The target was a GAF domain-containing protein from the Cryptococcus gattii species complex.

Target sequence: MGVANYSTVEPTSRLQSAPEFEIIKVLANKEFGPCNVTVLAWLPSRSVLKRIYTMHPDIFPIGAEHSLPDDHPLKREVVIGQKPLMSRNAEEVKAMFTAYEKSFQVGNTSVFNIPVIDNNGNTLGSFNLGTTAGRWNEATLQSMLRLASQEGVKAFVEWKARLGDTWEGTSTA

Starting minibinder: MKLSEEEKEFLREFLSPDDFDEALEAYENSSSSGLSFATFKARFGDDPELARAYFIRHILRLRRE

Here is the predicted structure of the unmutated complex.
Amino acid sequence: MGVANYSTVEPTSRLQSAPEFEIIKVLANKEFGPCNVTVLAWLPSRSVLKRIYTMHPDIFPIGAEHSLPDDHPLKREVVIGQKPLMSRNAEEVKAMFTAYEKSFQVGNTSVFNIPVIDNNGNTLGSFNLGTTAGRWNEATLQSMLRLASQEGVKAFVEWKARLGDTWEGTSTA
Amino acid sequence: MKLSEEEKEFLREFLSPDDFDEALEAYENSSSSGLSFATFKARFGDDPELARAYFIRHILRLRRE
Repeated sequence: MGVANYSTVEPTSRLQSAPEFEIIKVLANKEFGPCNVTVLAWLPSRSVLKRIYTMHPDIFPIGAEHSLPDDHPLKREVVIGQKPLMSRNAEEVKAMFTAYEKSFQVGNTSVFNIPVIDNNGNTLGSFNLGTTAGRWNEATLQSMLRLASQEGVKAFVEWKARLGDTWEGTSTA
Repeated sequence: MKLSEEEKEFLREFLSPDDFDEALEAYENSSSSGLSFATFKARFGDDPELARAYFIRHILRLRRE
């Protein structure tokens, strides 16, 4: 059982959150209880996940990019496999992610990574959802998948449209 | 159409200065397609955060129309 690892490129300056995902934050907190919402965009041309929205930019900087080796759980299970990655309690979070301290720092006790997949079967990105009030289970998962497939896809479409042809950008790290 | 001062203050909270200027221009130049924040408050009256979030999406869409 391996520990998930990946490289991260931090932004050189503070970037604004993607306002298109405020709907996701509000809906998730209403439906799943108090939770931390982070959005990672999949940038296929460079094989990275880029943080484009977070409720805690002082800890999870907007614009940070995570290069993914083939065996990384976020790439293998979420991006390629199009399956959720579920860490149901603090022990599973610690076992899954090398950077688990940041997740605990914002009060998460369970963390689910939910793929956002468009109608053509392409992975747009993922929602990193962390509860601050308890633990989630698989009963909550179906609601998370529904949010991702409906409002989540809409938010990504709007985000890409706002950025236009340069939506993937280029890392200068 | 014109944004109220309340709407401008709210949008500045969520939008960068450049995005705010674009949103203001698009909203004021919209013909019949722009919806006021009051419309979203009426739709989501028991959920002001949701009304604000959907208004933001509406405003951002107008600059593309």

Every structure here was predicted, and every verdict on binding was inferred from those predictions, not measured.

The first design changed the starting binder by Y27→V + R64→S. Y27 had no lasting target contact, while R64, on helix 4, formed a salt bridge with target E158 and lay against A161. By the model, the result was less likely to bind. No reliable pose emerged; losing the salt bridge was a plausible cause, though position 27 may have contributed.

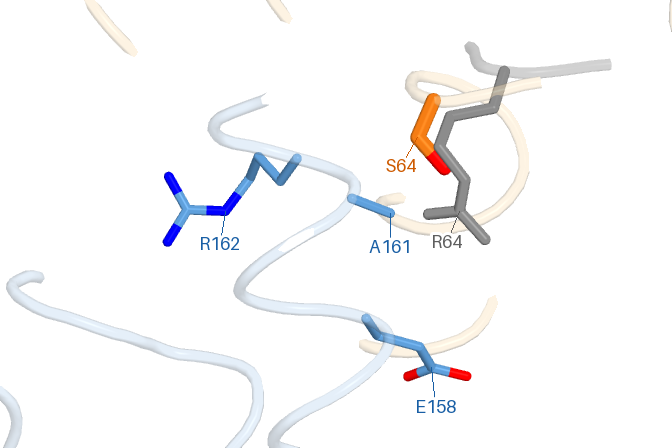
R64→S beside target E158, A161 and R162, with the old side chain gray, the new one orange and target residues blue. In every panel, a dashed line is a polar contact in that particular model; some don't hold up in repeat predictions, and the text doesn't count them.

Next came L60→P + R63→G + R64→E, all on helix 4. L60 had touched target E20, R63 had hydrogen-bonded to the backbone of target R162, and R64 had paired with target E158. The model judged binding far less likely and could not place the binder with certainty. Proline and glycine probably destabilized the helix, and glutamate may have repelled target E158.

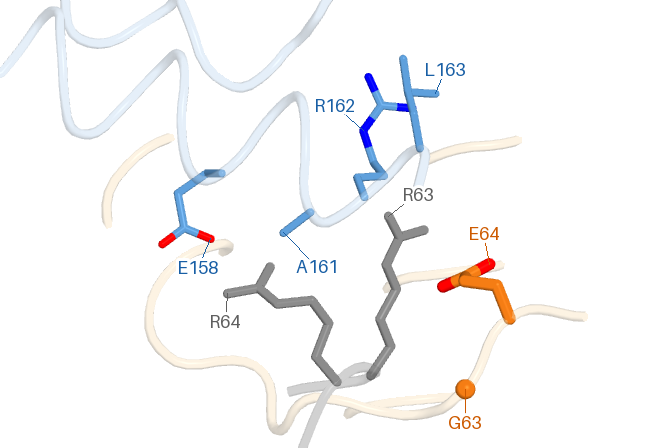
R64→E and R63→G, laid onto the earlier pose, with target E158, A161, R162 and L163.

I59→V shortened a helix 4 residue that made no regular contact with the target. The predicted chance of binding hardly moved. V59 also stayed clear, and although binder E13 and F14 now reached target R14, this brought no evident benefit.

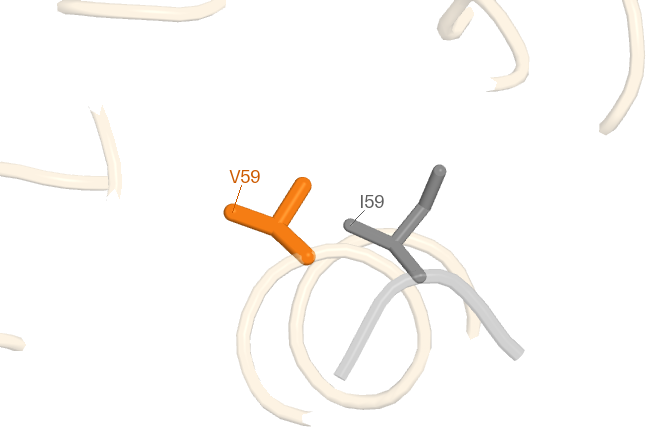
I59→V, with no target residue close enough to draw.

In L15→F + L60→P + R61→M, the old residues had rested on target P19, E20 and E158 respectively, R61 also forming a salt bridge. This design was far less likely to bind, by the model. Its pose was uncertain. Proline in the helix was again a suspect, as were the lost charge pair and the bulkier loop residue.

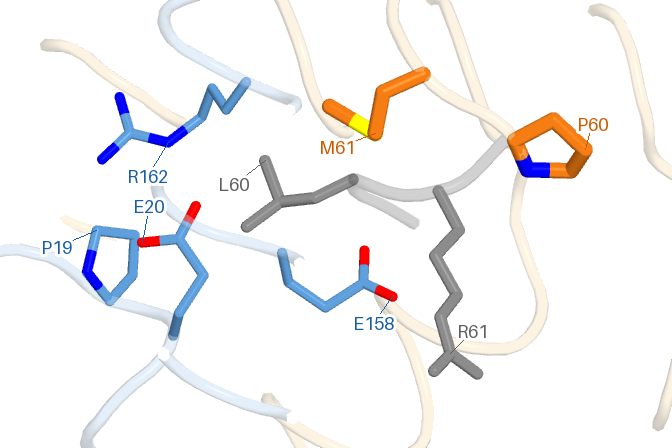
R61→M and L60→P, laid onto the earlier pose, with target P19, E20, E158 and R162.

F14→Y + Y54→K replaced two aromatic residues: F14 had leaned on target E22, and Y54 had covered target I23 and hydrogen-bonded to E151. The model rated binding about equally likely. Y14 added contacts with target R14 and the Q16 backbone, and K54 still touched target I23, presumably through its hydrocarbon stem. Losses, including the hydrogen bond to target E151 and binder R64's salt bridge, may have offset the gains.

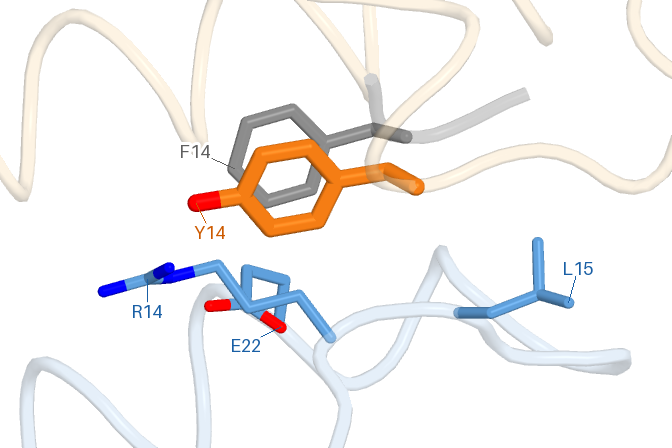
F14→Y with target R14, L15 and E22.

E22→A altered the binder's own E22, on helix 2 and outside the interface. Binding was predicted to be about as likely as before. Alanine did not engage the target either, suggesting that this charge was dispensable.

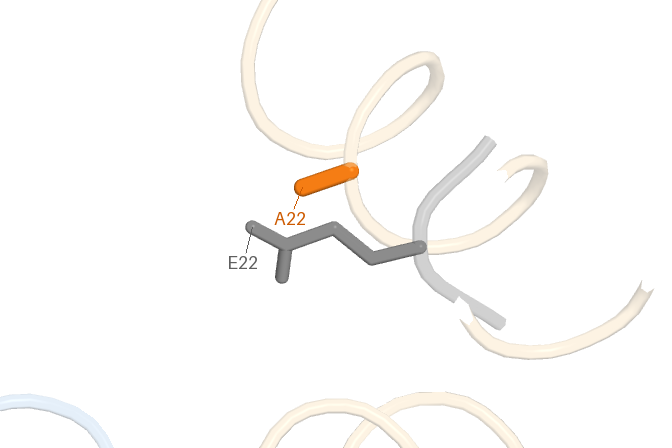
Binder E22→A, with no target residue in drawing range.

E49→D + I56→L + L60→V concerned helix 4, where E49 had touched target V26, I56 had grazed target P19, and L60 had met target E20. The model saw little difference, leaving the starting binder as the incumbent. D49 kept its partner, L56 settled against target P19 and E22, and V60 touched P19, while binder D19 lost its salt bridge to target R162. These conservative changes seemed to trade one contact for another.

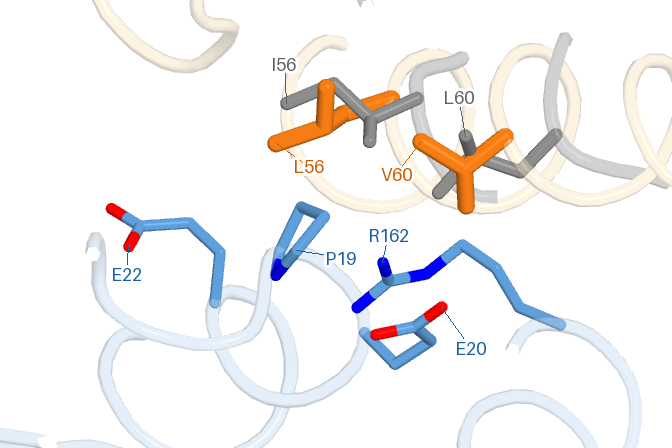
L60→V and I56→L with target P19, E20, E22 and R162.

Then came F10→I + I56→L + R64→N. F10 had no stable target contact, I56 only brushed target P19, and R64 engaged target E158 and A161. By the model this design was more likely to bind, and it became the incumbent. L56 lay against target E22, while N64 hydrogen-bonded to target E158, including its backbone, and touched A161 and R162. The amide may have fitted this spot in a way serine and glutamate had not, but no change was tested alone.

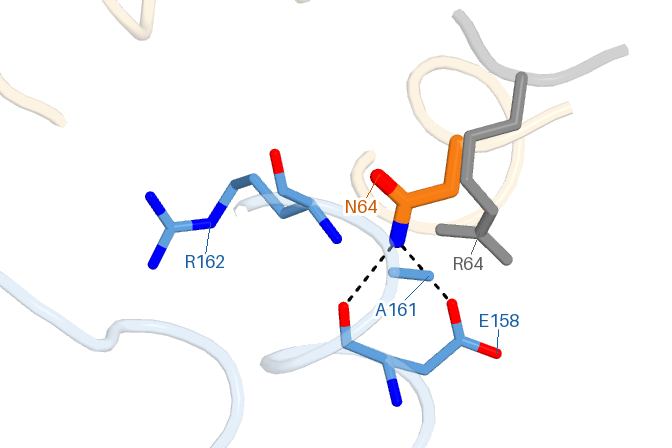
R64→N with target E158, A161 and R162.

L56→K put a charge where leucine had rested on target E22. Predicted binding became far less likely, and no trustworthy pose remained. Despite the nearby acid, the position apparently needed a nonpolar side chain, perhaps because partly burying a lysine cost more than a salt bridge could repay.

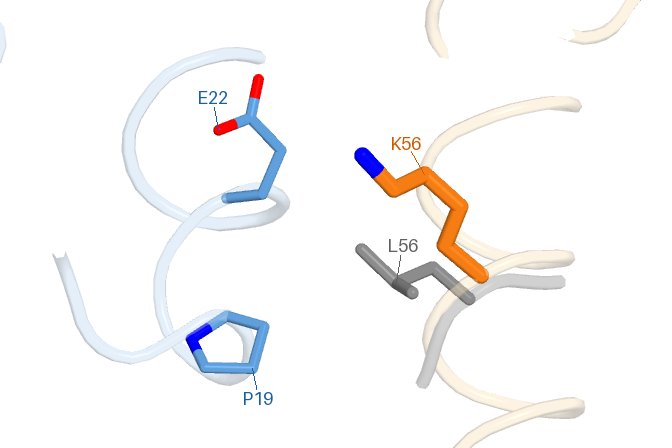
L56→K with target P19 and E22.

K41→L changed a helix 3 residue with no persistent target contact. The model found binding more likely, and the change was carried forward. L41 stayed off the target too, but binder L56 now also reached target P19. Leucine may have steadied the binder's fold, though the contacts did not establish why it helped.

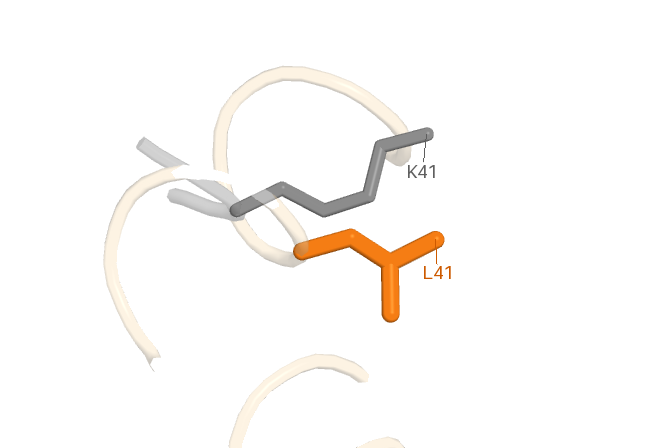
K41→L, with no target residue near enough to show.

S16→T + E49→I + R63→E affected three contacts. S16 had made a backbone hydrogen bond to target Q16, E49 had paired with target K25 and touched V26, and R63 had lain against the like-charged target R162. Binding was far less likely in the model, which settled on no clear pose. Losing the salt bridge to K25 was one possible cause among the three changes.

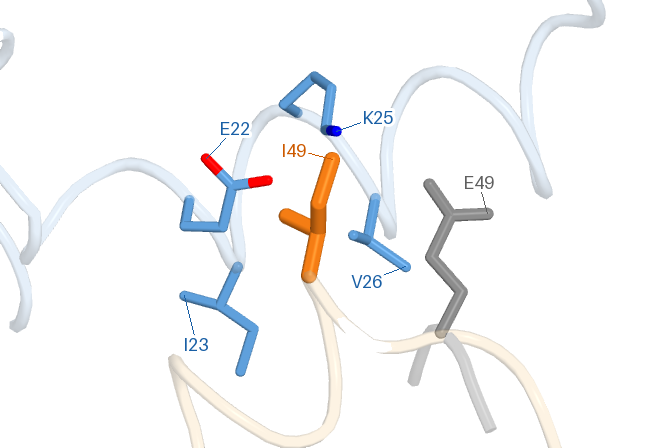
E49→I, laid onto the earlier pose, with target E22, I23, K25 and V26.

In D19→S + Y54→G, the aspartate had formed a salt bridge with target R162 and the tyrosine had covered target I23. The model ranked this design far less likely to bind. Neither new residue held a contact, and binder S16 lost its hydrogen bond to target Q16. Glycine probably left I23 uncovered and loosened helix 4, although the missing salt bridge could also have mattered.

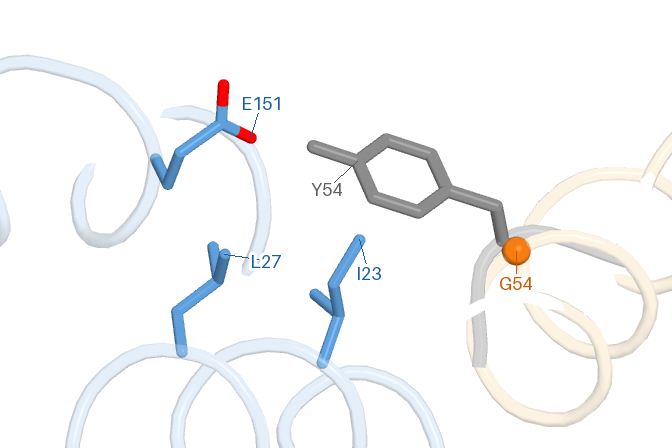
Y54→G with target I23, L27 and E151.

S33→R + Y54→L changed a loop serine outside the interface and the same tyrosine over target I23. Predicted to be more likely to bind, this design became the incumbent. R33 found no partner on the target, L54 kept the contact with I23, and binder L56 slipped off target P19. An aliphatic side chain seemed sufficient at 54, but either change could have produced the gain.

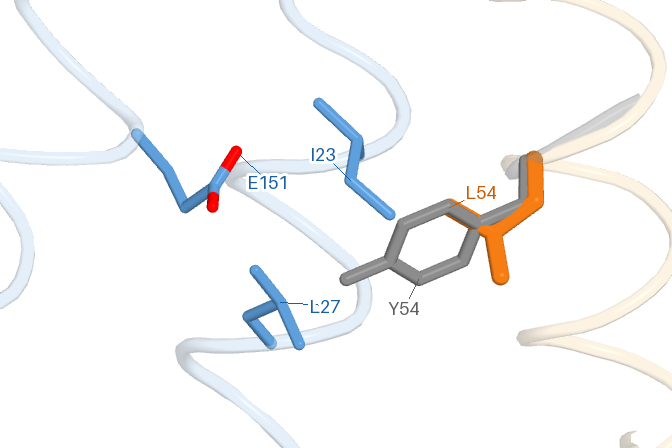
Y54→L with target I23, L27 and E151.

R43→K + L54→E + R63→A followed. R43 had been clear of the target, L54 had sat on target I23, and R63 had only skimmed target R162. The modelled likelihood of binding fell sharply. E54 still touched I23, while K43 and A63 made no lasting contact. A carboxylate against a nonpolar residue, near target E151, was probably less acceptable than lysine had been, though the other changes were not ruled out.

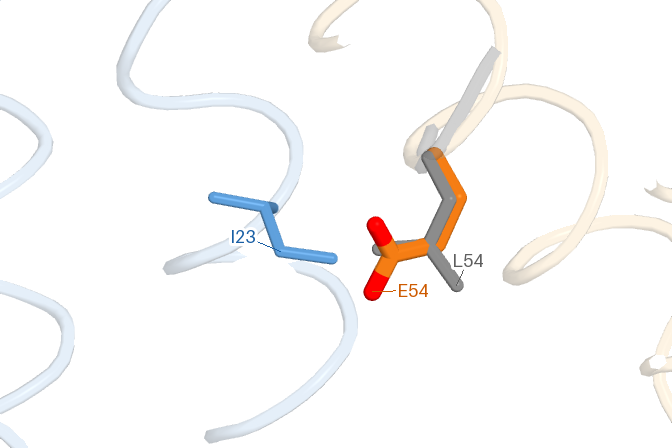
L54→E with target I23.

In S16→D + S32→K + R63→M, neither loop serine had a stable target contact in the incumbent, and R63 just grazed target R162. The model favored this design as more likely to bind, so all three changes were kept. D16 made a backbone hydrogen bond to target Q16, K32 stayed free, and M63 remained at the edge of R162. The hydrogen bond, or relief of repulsion between the arginines, may have helped.

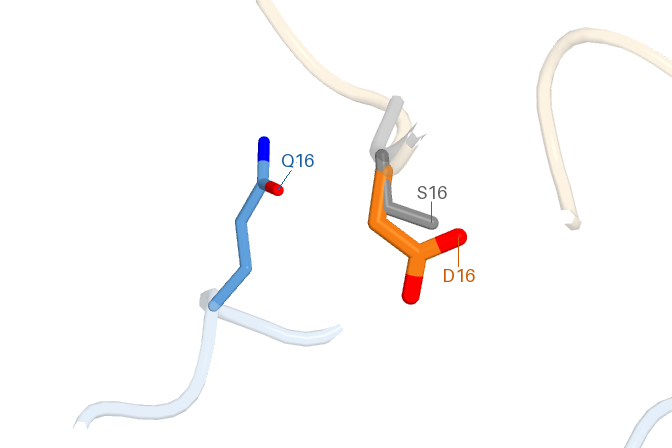
S16→D with target Q16.

S31→G + L35→M + P48→E changed two loop residues and one early in helix 4, none of which engaged the target. By the model, binding was about as likely, and the incumbent stayed. The new residues remained outside the interface. Binder E49 regained target V26 while binder D47 packed less against target K30, apparently an even exchange.

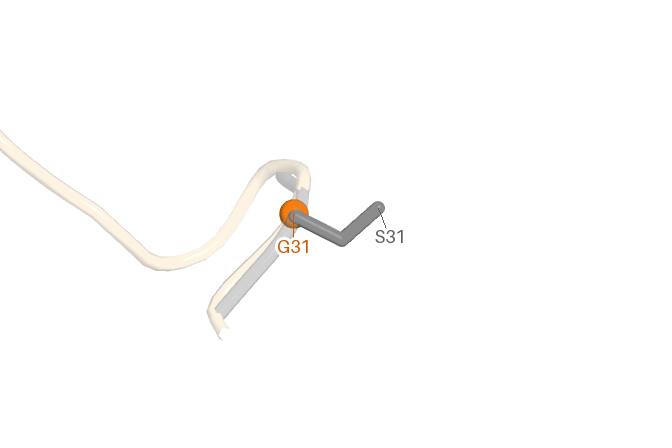
S31→G, with no target residue close enough to draw.

T39→E + D46→G altered helix 3 and the following loop, at positions without regular target contact. The predicted likelihood of binding was essentially unchanged, and neither change was kept. Neither new residue met the target, and binder L56's renewed contact with target P19 seemed to add little.

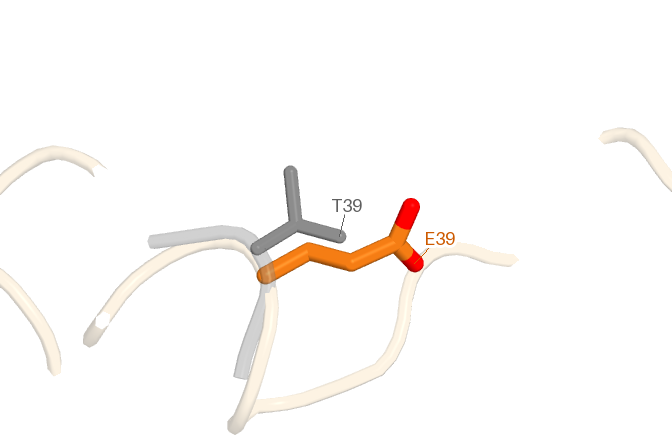
T39→E, with no target residue in drawing range.

The best design overall carried F10→I + S16→D + S32→K + S33→R + K41→L + Y54→L + I56→L + R63→M + R64→N. By the model it was far more likely to bind than the starting binder, and its interface was predicted with confidence.

Final sequence: MKLSEEEKEILREFLDPDDFDEALEAYENSSKRGLSFATFLARFGDDPELARALFLRHILRLMNE

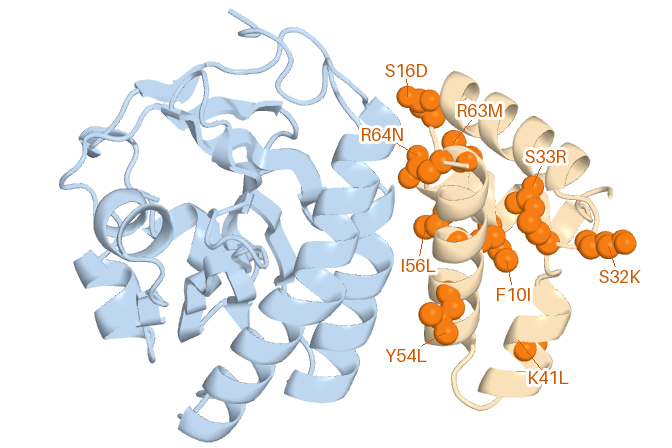
The final complex, with the target pale blue, the binder pale orange and side chains differing from the start as orange spheres.

The predictions favored a binder whose helix 4 laid nonpolar side chains along the target helix from P19 to V26: leucines at 50, 54, 56 and 60, and alanine at 53. Binder F14 and L15 extended this face over target E22 and P19. Around it lay complementary charges, with binder D19, D47, R57 and R61 pairing with target R162, K30, E151 and E158 respectively. Hydrogen bonds from binder N64 to the backbone of target E158 and R162, and from binder D16 to target Q16, completed the interface. Away from it, leucine was preferred to lysine at binder position 41.

The clearest thing to avoid in the binder was lysine at 56. On the weaker evidence of combined changes, the predictions also disfavored proline at 60, glycine or glutamate at 54, serine or glutamate at 64, and replacing the charged residues at 19, 49 or 61 with neutral ones.